Shaping a minibinder for a bacterial AIG2-like protein

A tryptophan, with its broad double ring, stands at one side of the site, near a methionine, a phenylalanine and a pair of glutamates. The target is a bacterial gamma-glutamylcyclotransferase AIG2-like domain-containing protein, and the binder has 66 residues.

Target sequence: MQRLFVYGSLGPGRPNEHLMQKIGGQWQAASLRGRLLEKGWGAGMGFPGLAIDADGEEIHGHVFVSDRLAEHWPALDEFEGSEYRRVATRVTLADGAQVDAYVYALRD

Starting binder: QATLTYYRLSEDFRAARLRLPDGRIFKVAFPSSDDATDEENEEIKAQAREQLREILRENGLDPDDL

The two are predicted to dock like this:
């Protein structure tokens, strides 16, 4: 899977975007359903963590699309750390299309 | 007392992690090669610290703790 849904510090215009810029790819506006919670280390920087929940609120973010993600998942996993899990989910693009993407969501 | 740690993510990336006494963590990732010289590494770390100072200011915190 060549997509990562980003809702925190890795996103466009945010403090850690340059990690994604170095990987190289394209951003697409997207959303998914869930809850943002004051959990995970990112919450302390102003980026609450995600719990995926189909009955939750619409969470706006971006999908990063890149063939190079496969070689960088270990670095991204290490950066996010053990408070998060990389899970597969479906996200909705700006045109309404649904695609599969990974996301870093709070670990139980 | 705040703790600043630098660590490797991959051959092309490092991270700086700042843990405040209250437990909050501030992280920035930055490009850095396994082949970088000591001088290049110190310059890159200085840039990471300045980015962390900016993030601290945005969160209403004293950047002079770095």
């Amino acid at each position: 899977m060549q997509r990562l849904f980003v809702y925190g510090s890795l996103g466009p215009g945010r403090p850690n975007e340059h990690l994604m810029q170095k990987i190289g790819g394209q951003w697409q506006a997207a959303s998914l359903r869930g809850r943002l919670l004051e959990k995970g280390w990112g919450a302390g920087m102003g980026f609450p963590g995600l719990a995926i929940d189909a009955d939750g609120e619409e969470i706006h973010g971006h999908v990063f699309v890149s063939d190079r993600l496969a070689e960088h998942w270990p670095a991204l996993d290490e950066f996010e750390g053990s408070e998060y899990r990389r899970v597969a989910t479906r996200v909705t693009l700006a045109d309404g299309a649904q695609v599969d993407a990974y996301v870093y969501a709070l670990r139980d | 007392q705040a703790t600043l740690t630098y660590y490797r993510l991959s051959e092309d990336f490092r991270a700086a992690r700042l843990r405040l006494p209250d437990g909050r963590i501030f992280k920035v990732a930055f490009p850095s090669s396994d082949d970088a010289t000591d001088e290049e590494n110190e310059e890159i770390k200085a840039q990471a610290r300045e980015q962390l100072r900016e993030i601290l200011r945005e969160n209403g915190l004293d950047p002079d703790d770095l």

Every structure and every effect on binding here comes from computation, not experiment. Each candidate is compared with the parent sequence, the best design so far. Changed residues always belong to the binder, and the residues they touch belong to the target.

Q: Phe26 rests on Met45, while Ala29 lies against Leu19 and Phe79 and hydrogen-bonds through its backbone to Asn16 and His18. What do F26L and A29R do?

A: The candidate comes out far behind in the prediction, with no reliable pose. Arginine may be too long for alanine's niche, though Leu26 could share the blame.

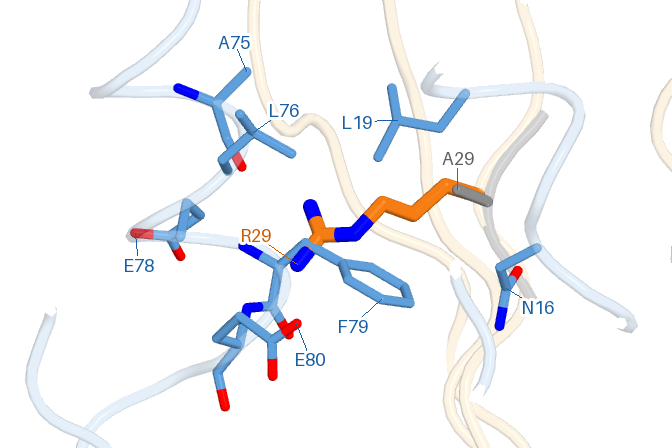
A29R overlaid on the parent pose near Asn16, Leu19 and Phe79, with the old side chain gray, the new one orange and target residues blue. These views use one predicted model apiece and draw its polar contacts as dashes; some don't hold up in repeat predictions, and the text doesn't count them.

Q: Phe26 and Ile55 both touch Met45, Ile55 also meets Pro15, and Phe30 grazes His18. How do F26M, F30Y and I55E fare?

A: The calculation disfavors them. Met26 turns to Trp41, Glu55 keeps only Pro15, and Tyr30 remains marginal. Losing greasy cover over Met45 is a plausible cost.

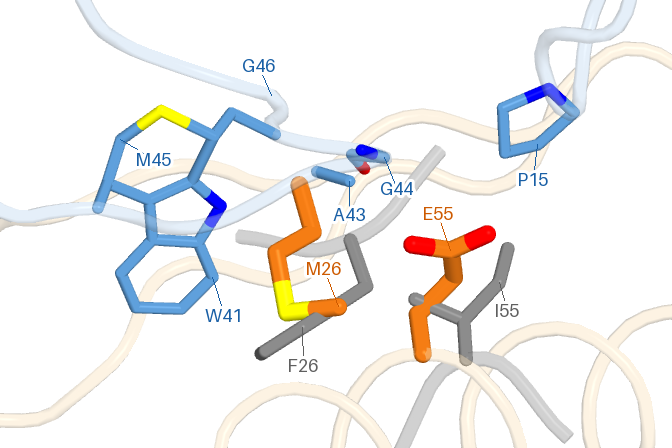
I55E and F26M beside Pro15, Trp41 and Met45.

Q: Leu9 nestles against Ala75, Glu78 and Phe79, and Arg24 lies on Gly44. What follows from L9E and R24Q?

A: They are strongly disfavored, and no dependable complex emerges. Glu9 would put charge on a phenyl ring and beside another acid, which makes it the likelier culprit.

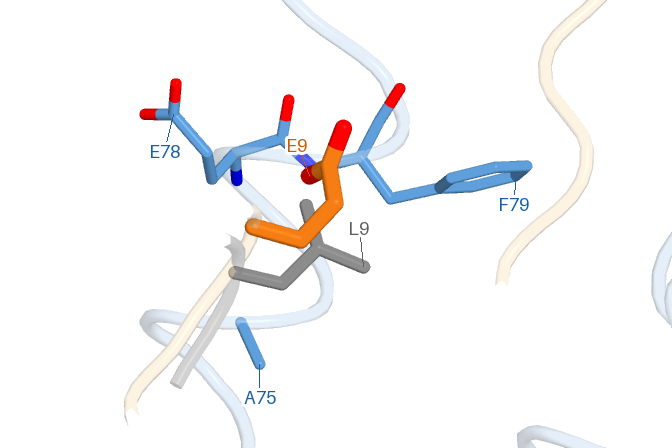
L9E overlaid on the parent pose by Ala75, Glu78 and Phe79.

Q: With Arg24 on Gly44, Phe26 on Met45 and Phe30 brushing His18, what about R24T, F26Y and F30Y?

A: This candidate comes out behind in the prediction. All three new residues keep the same partners, so the contacts do not explain it.

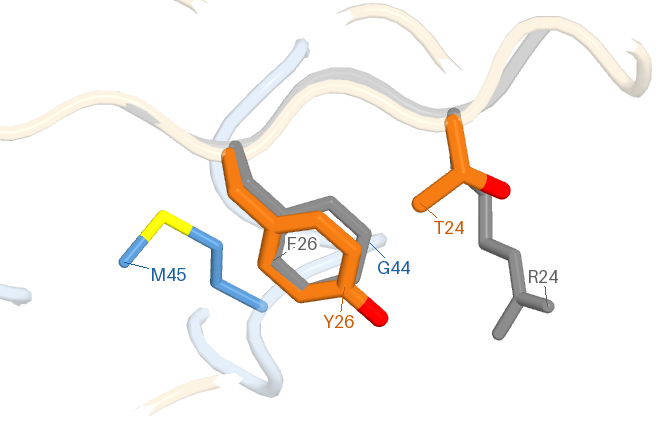
F26Y and R24T next to Gly44 and Met45.

Q: Arg8 skims Glu78, and Ala29 sits on Leu19 and Phe79. How does R8H do alongside A29R?

A: The calculation heavily disfavors the pair and finds no convincing pose. Arg29 has now failed with different companions, strengthening the suspicion that space there is tight.

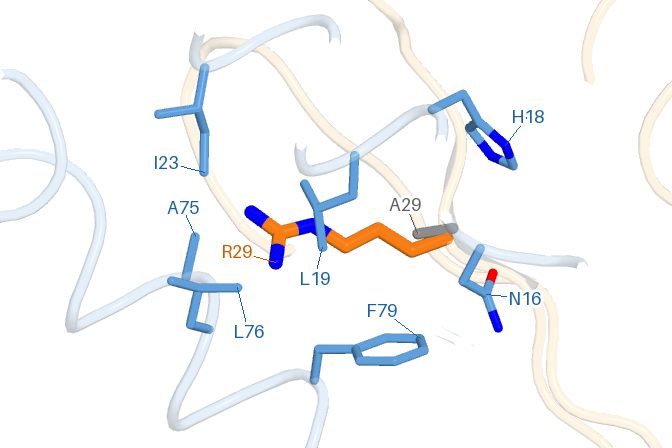
A29R overlaid on the parent pose among Asn16, His18, Leu19 and Phe79.

Q: Ser10 grazes Ala75, Ile55 covers Pro15 and Met45, and Asn59 brushes Gly44 through Gly46. What comes of S10D, I55L and N59R?

A: The prediction puts them behind. Asp10 meets Ala75, Leu55 trades Met45 for Phe47, and Arg59 gains a salt bridge with Glu38 and a hydrogen bond to the Gly46 backbone. But the binder shifts, pulling Ile25 off Trp41, Phe26 off Met45 and Leu9 off Ala75. The new links apparently cannot repay that loss.

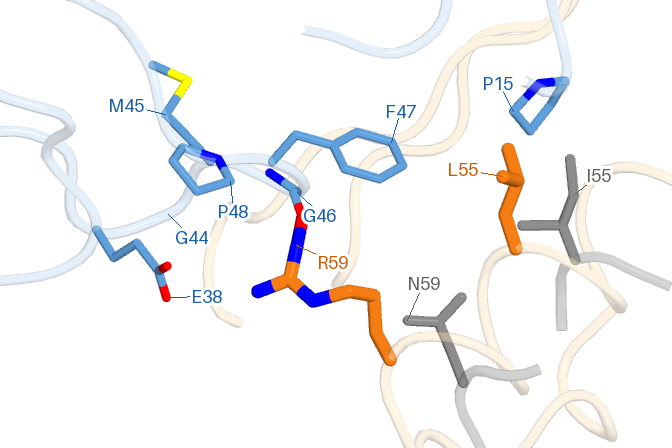
N59R and I55L near Pro15, Glu38, Gly46 and Phe47.

Q: Phe13 touches Leu19 and Lys22, and Phe26 touches Met45. Lys27 lies along Trp41 and Phe79, hydrogen-bonding to the Phe79 backbone and, through its own backbone, to Asn16. What happens with F13Y, F26Y and K27Y?

A: They come out far behind in the prediction, without a trustworthy pose. Tyr26 allowed a pose earlier, so suspicion falls on the others, especially a rigid ring replacing the slender lysine.

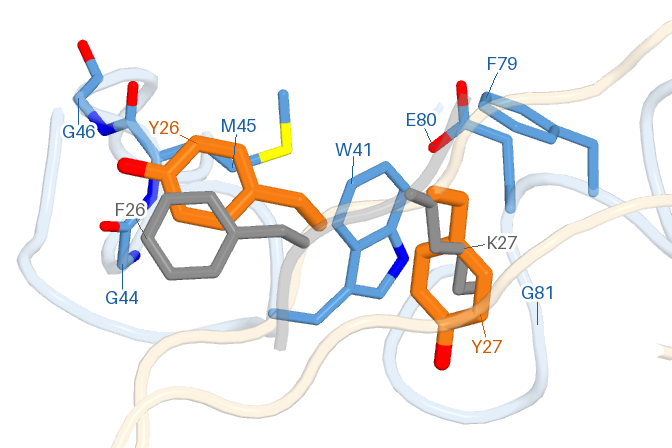
K27Y and F26Y overlaid on the parent pose near Trp41, Met45 and Phe79.

Q: Val28 skims Asn16 and Phe79, Gln51 hydrogen-bonds to the Pro15 backbone, and Asn59 brushes Gly44 through Gly46. Where do V28H, Q51V and N59D land?

A: They are sharply disfavored by the calculation. His28 hydrogen-bonds to Asn16 and the Pro15 backbone, but Val51 loses steady contact and Asp59 stays peripheral. Removing the hydrogen-bond donor at 51 may contribute, though the contacts hardly explain so large a drop.

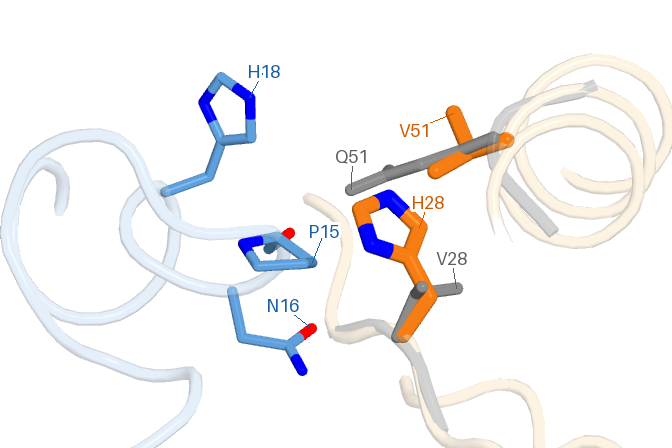
V28H and Q51V beside Pro15, Asn16 and His18.

Q: Leu9 lies on Ala75, Glu78 and Phe79, while Asn59 only grazes the stretch around Met45. What about L9R and N59F?

A: The prediction leaves them far behind, with no settled pose. Phe59 may contribute, but either charge at position 9 has now accompanied failure, suggesting that the patch prefers hydrocarbon.

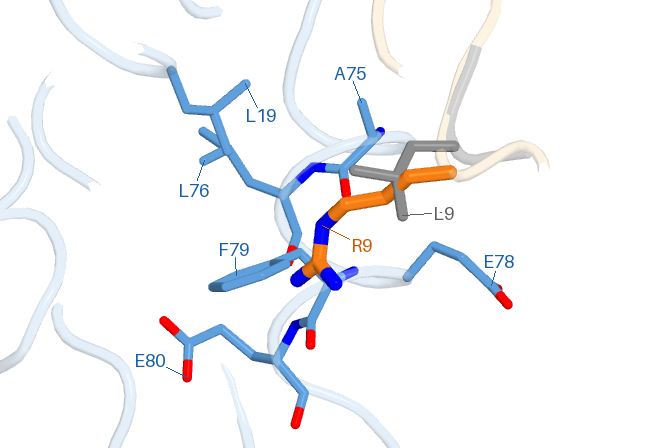
L9R overlaid on the parent pose by Ala75, Glu78 and Phe79.

Q: Phe13 leans on Leu19 and Lys22, while the binder's helical Lys45 and Glu58 make no lasting target contact. What do F13M, K45E and E58A bring?

A: The candidate comes out ahead in the prediction and becomes the parent sequence, carrying all three changes. Met13 keeps both partners, and Glu45 and Ala58 stay off the target. Elsewhere, the binder's Tyr7 gains Glu78, Asp12 gains Lys22 and Ala15 gains Phe79, while Gln51 lets go of Pro15. Flexible methionine may let the sheet settle closer, but no change is tested alone.

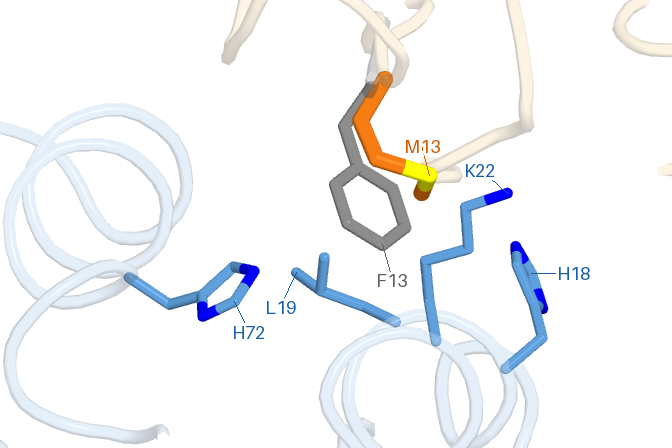
F13M against His18, Leu19 and Lys22.

Q: Arg8 just reaches Glu78, and Val28 just reaches Asn16 and Phe79. How do R8E and V28L fare?

A: The calculation strongly disfavors them. Glu8 has no stable partner and Leu28 only grazes Pro15. The binder moves, losing the Ala29 bond to His18 and the Ile55 contact with Pro15. Repulsion from Glu78 or extra bulk at 28 could be responsible.

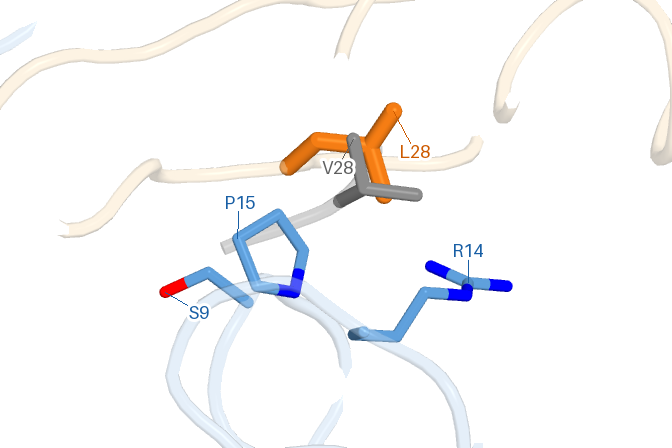
V28L near Arg14 and Pro15, with the parent binder overlaid on the new pose.

Q: Met13 covers Leu19 and Lys22, Ile25 meets Trp41, and Ala29 sits on Leu19 and Phe79. What results from M13A, I25V and A29I?

A: They finish far behind in the prediction, and the pose is uncertain. Two hydrophobic contacts are trimmed while position 29 grows, so lost packing and crowding are both plausible.

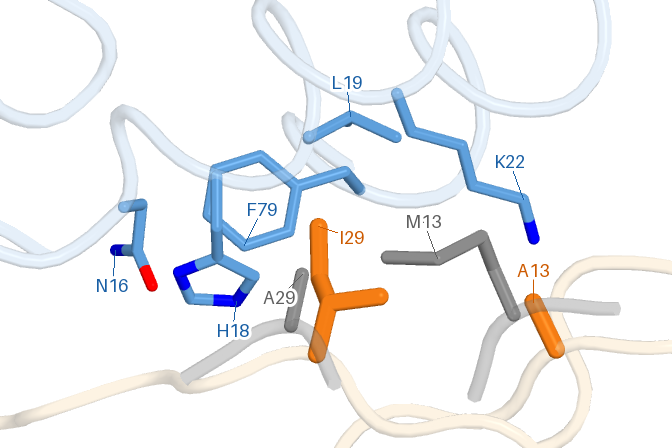
A29I and M13A near Leu19, Lys22 and Phe79.

Q: Val28 brushes Asn16 and Phe79, and Gln51 now only grazes His18. What do V28E and Q51A do?

A: The pair is heavily disfavored, with no credible pose. Such light contacts explain little; perhaps valine, which suits strands, helps hold its neighbours Lys27 and Ala29 in place.

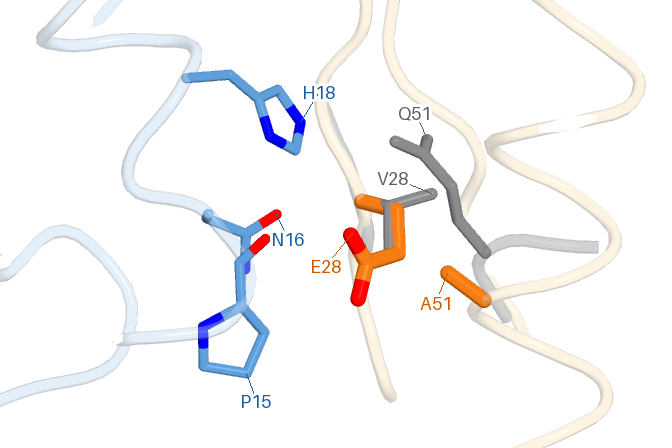
V28E and Q51A beside Pro15, Asn16 and His18.

Q: Tyr7 rests on Glu78, Ile25 rests on Trp41, and Gln51 skims His18. How about Y7M, I25F and Q51N?

A: In the prediction they fall far behind. Met7 keeps Glu78, but Phe25 leaves Trp41 for Gly44 and Glu83, Arg24 loses Gly44, and the shorter Asn51 has no steady partner. Uncovering the tryptophan probably contributes.

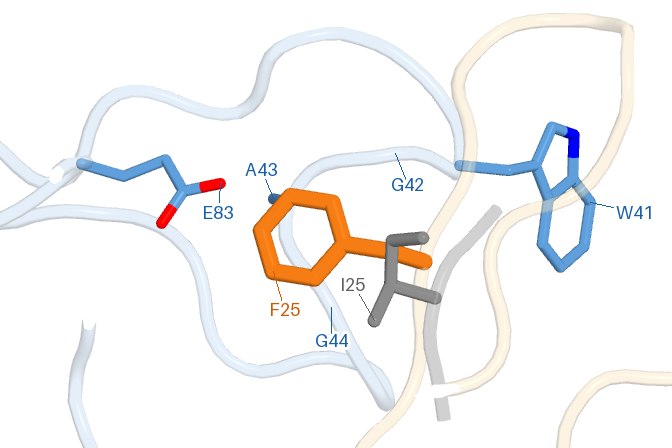
I25F among Trp41, Gly44 and Glu83.

Q: Tyr7 and Ile25, both in strands, touch Glu78 and Trp41 respectively. What follows from Y7P and I25P?

A: The calculation disfavors them by a wide margin and yields no firm pose. Proline lacks a backbone NH and bends the chain, so the sheet itself may suffer.

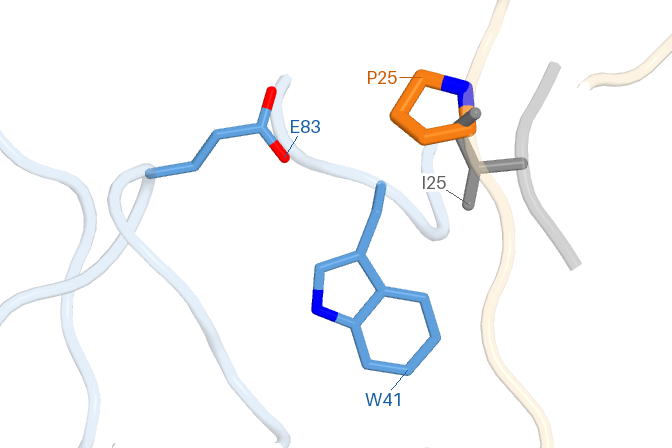
I25P near Trp41 and Glu83.

Q: Gln51 makes glancing contact with His18, and the loop residue Asp65 has no regular target partner. What do Q51R and D65Q bring?

A: The calculation favors this candidate, and both changes enter the parent sequence. Arg51 lies against His18 and hydrogen-bonds to it and to the Pro15 backbone, although Ala29 gives up its own His18 bond. Gln65 stays clear of the target, so arginine's reach and hydrogen-bond donors are the likelier, though unproven, explanation.

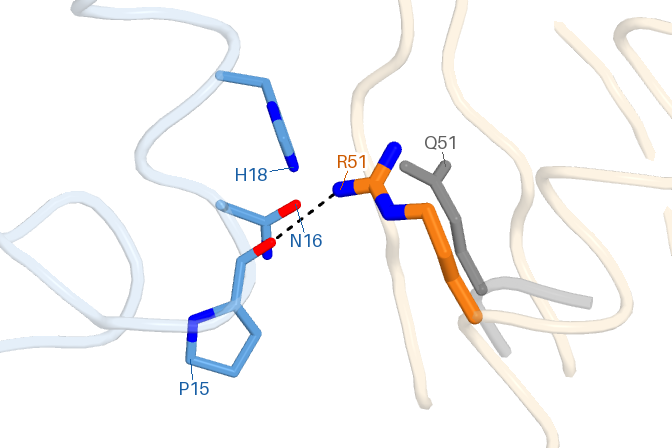
Q51R with Pro15, Asn16 and His18.

Q: Leu9 touches Glu78 and Phe79, Ile25 touches Trp41, and Lys27 spans both rings. What happens with L9Q, I25D and K27I?

A: They come out far behind in the prediction, with no reliable pose. Polar groups replace two greasy contacts, and isoleucine cannot make lysine's side-chain hydrogen bond; any of these could matter.

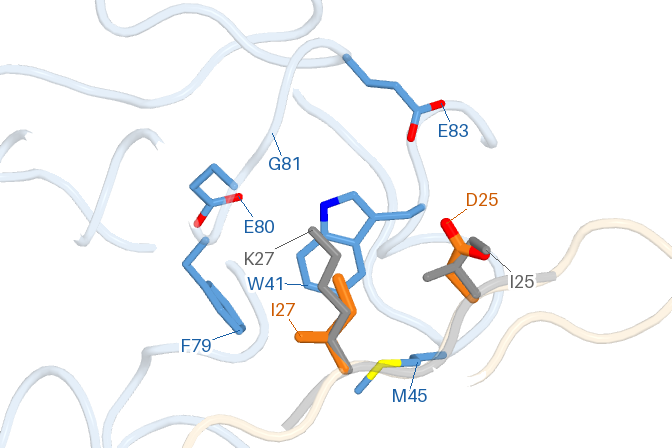
K27I and I25D overlaid on the parent pose near Trp41, Phe79 and Glu83.

The best design overall carries F13M, K45E, Q51R, E58A and D65Q. It comes out ahead of the start in the prediction, with a confidently modelled interface.

Best design: QATLTYYRLSEDMRAARLRLPDGRIFKVAFPSSDDATDEENEEIEAQARERLREILRANGLDPDQL

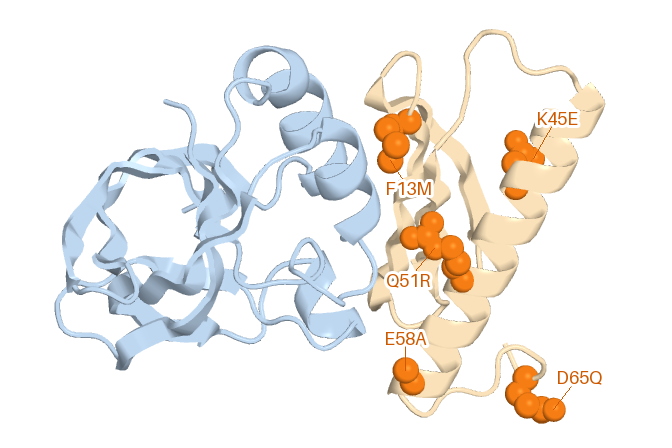
The whole final complex, target pale blue and binder pale orange, with side chains that differ from the start as orange spheres.

What does this target want? Since changes came in groups, each preference is an inference. The predictions favor a hydrophobic face on the binder's sheet: Leu9 on the target's Phe79, Met13 on Leu19 and Lys22, Ile25 on Trp41, and Phe26 joining the helix's Ile55 on Met45. They favor a long, slim Lys27 between Trp41 and Phe79, valine at 28 and a small Ala29, with the backbones of 27 and 29 bonding to Asn16. At the rim, they favor a long donor, Arg51, reaching Pro15 and His18, and the best model also pairs Asp12 with Lys22. They argue against charged or polar residues at 9, bulk at 29, proline in the strands, and new polar links gained at the cost of packing on Trp41 and Met45.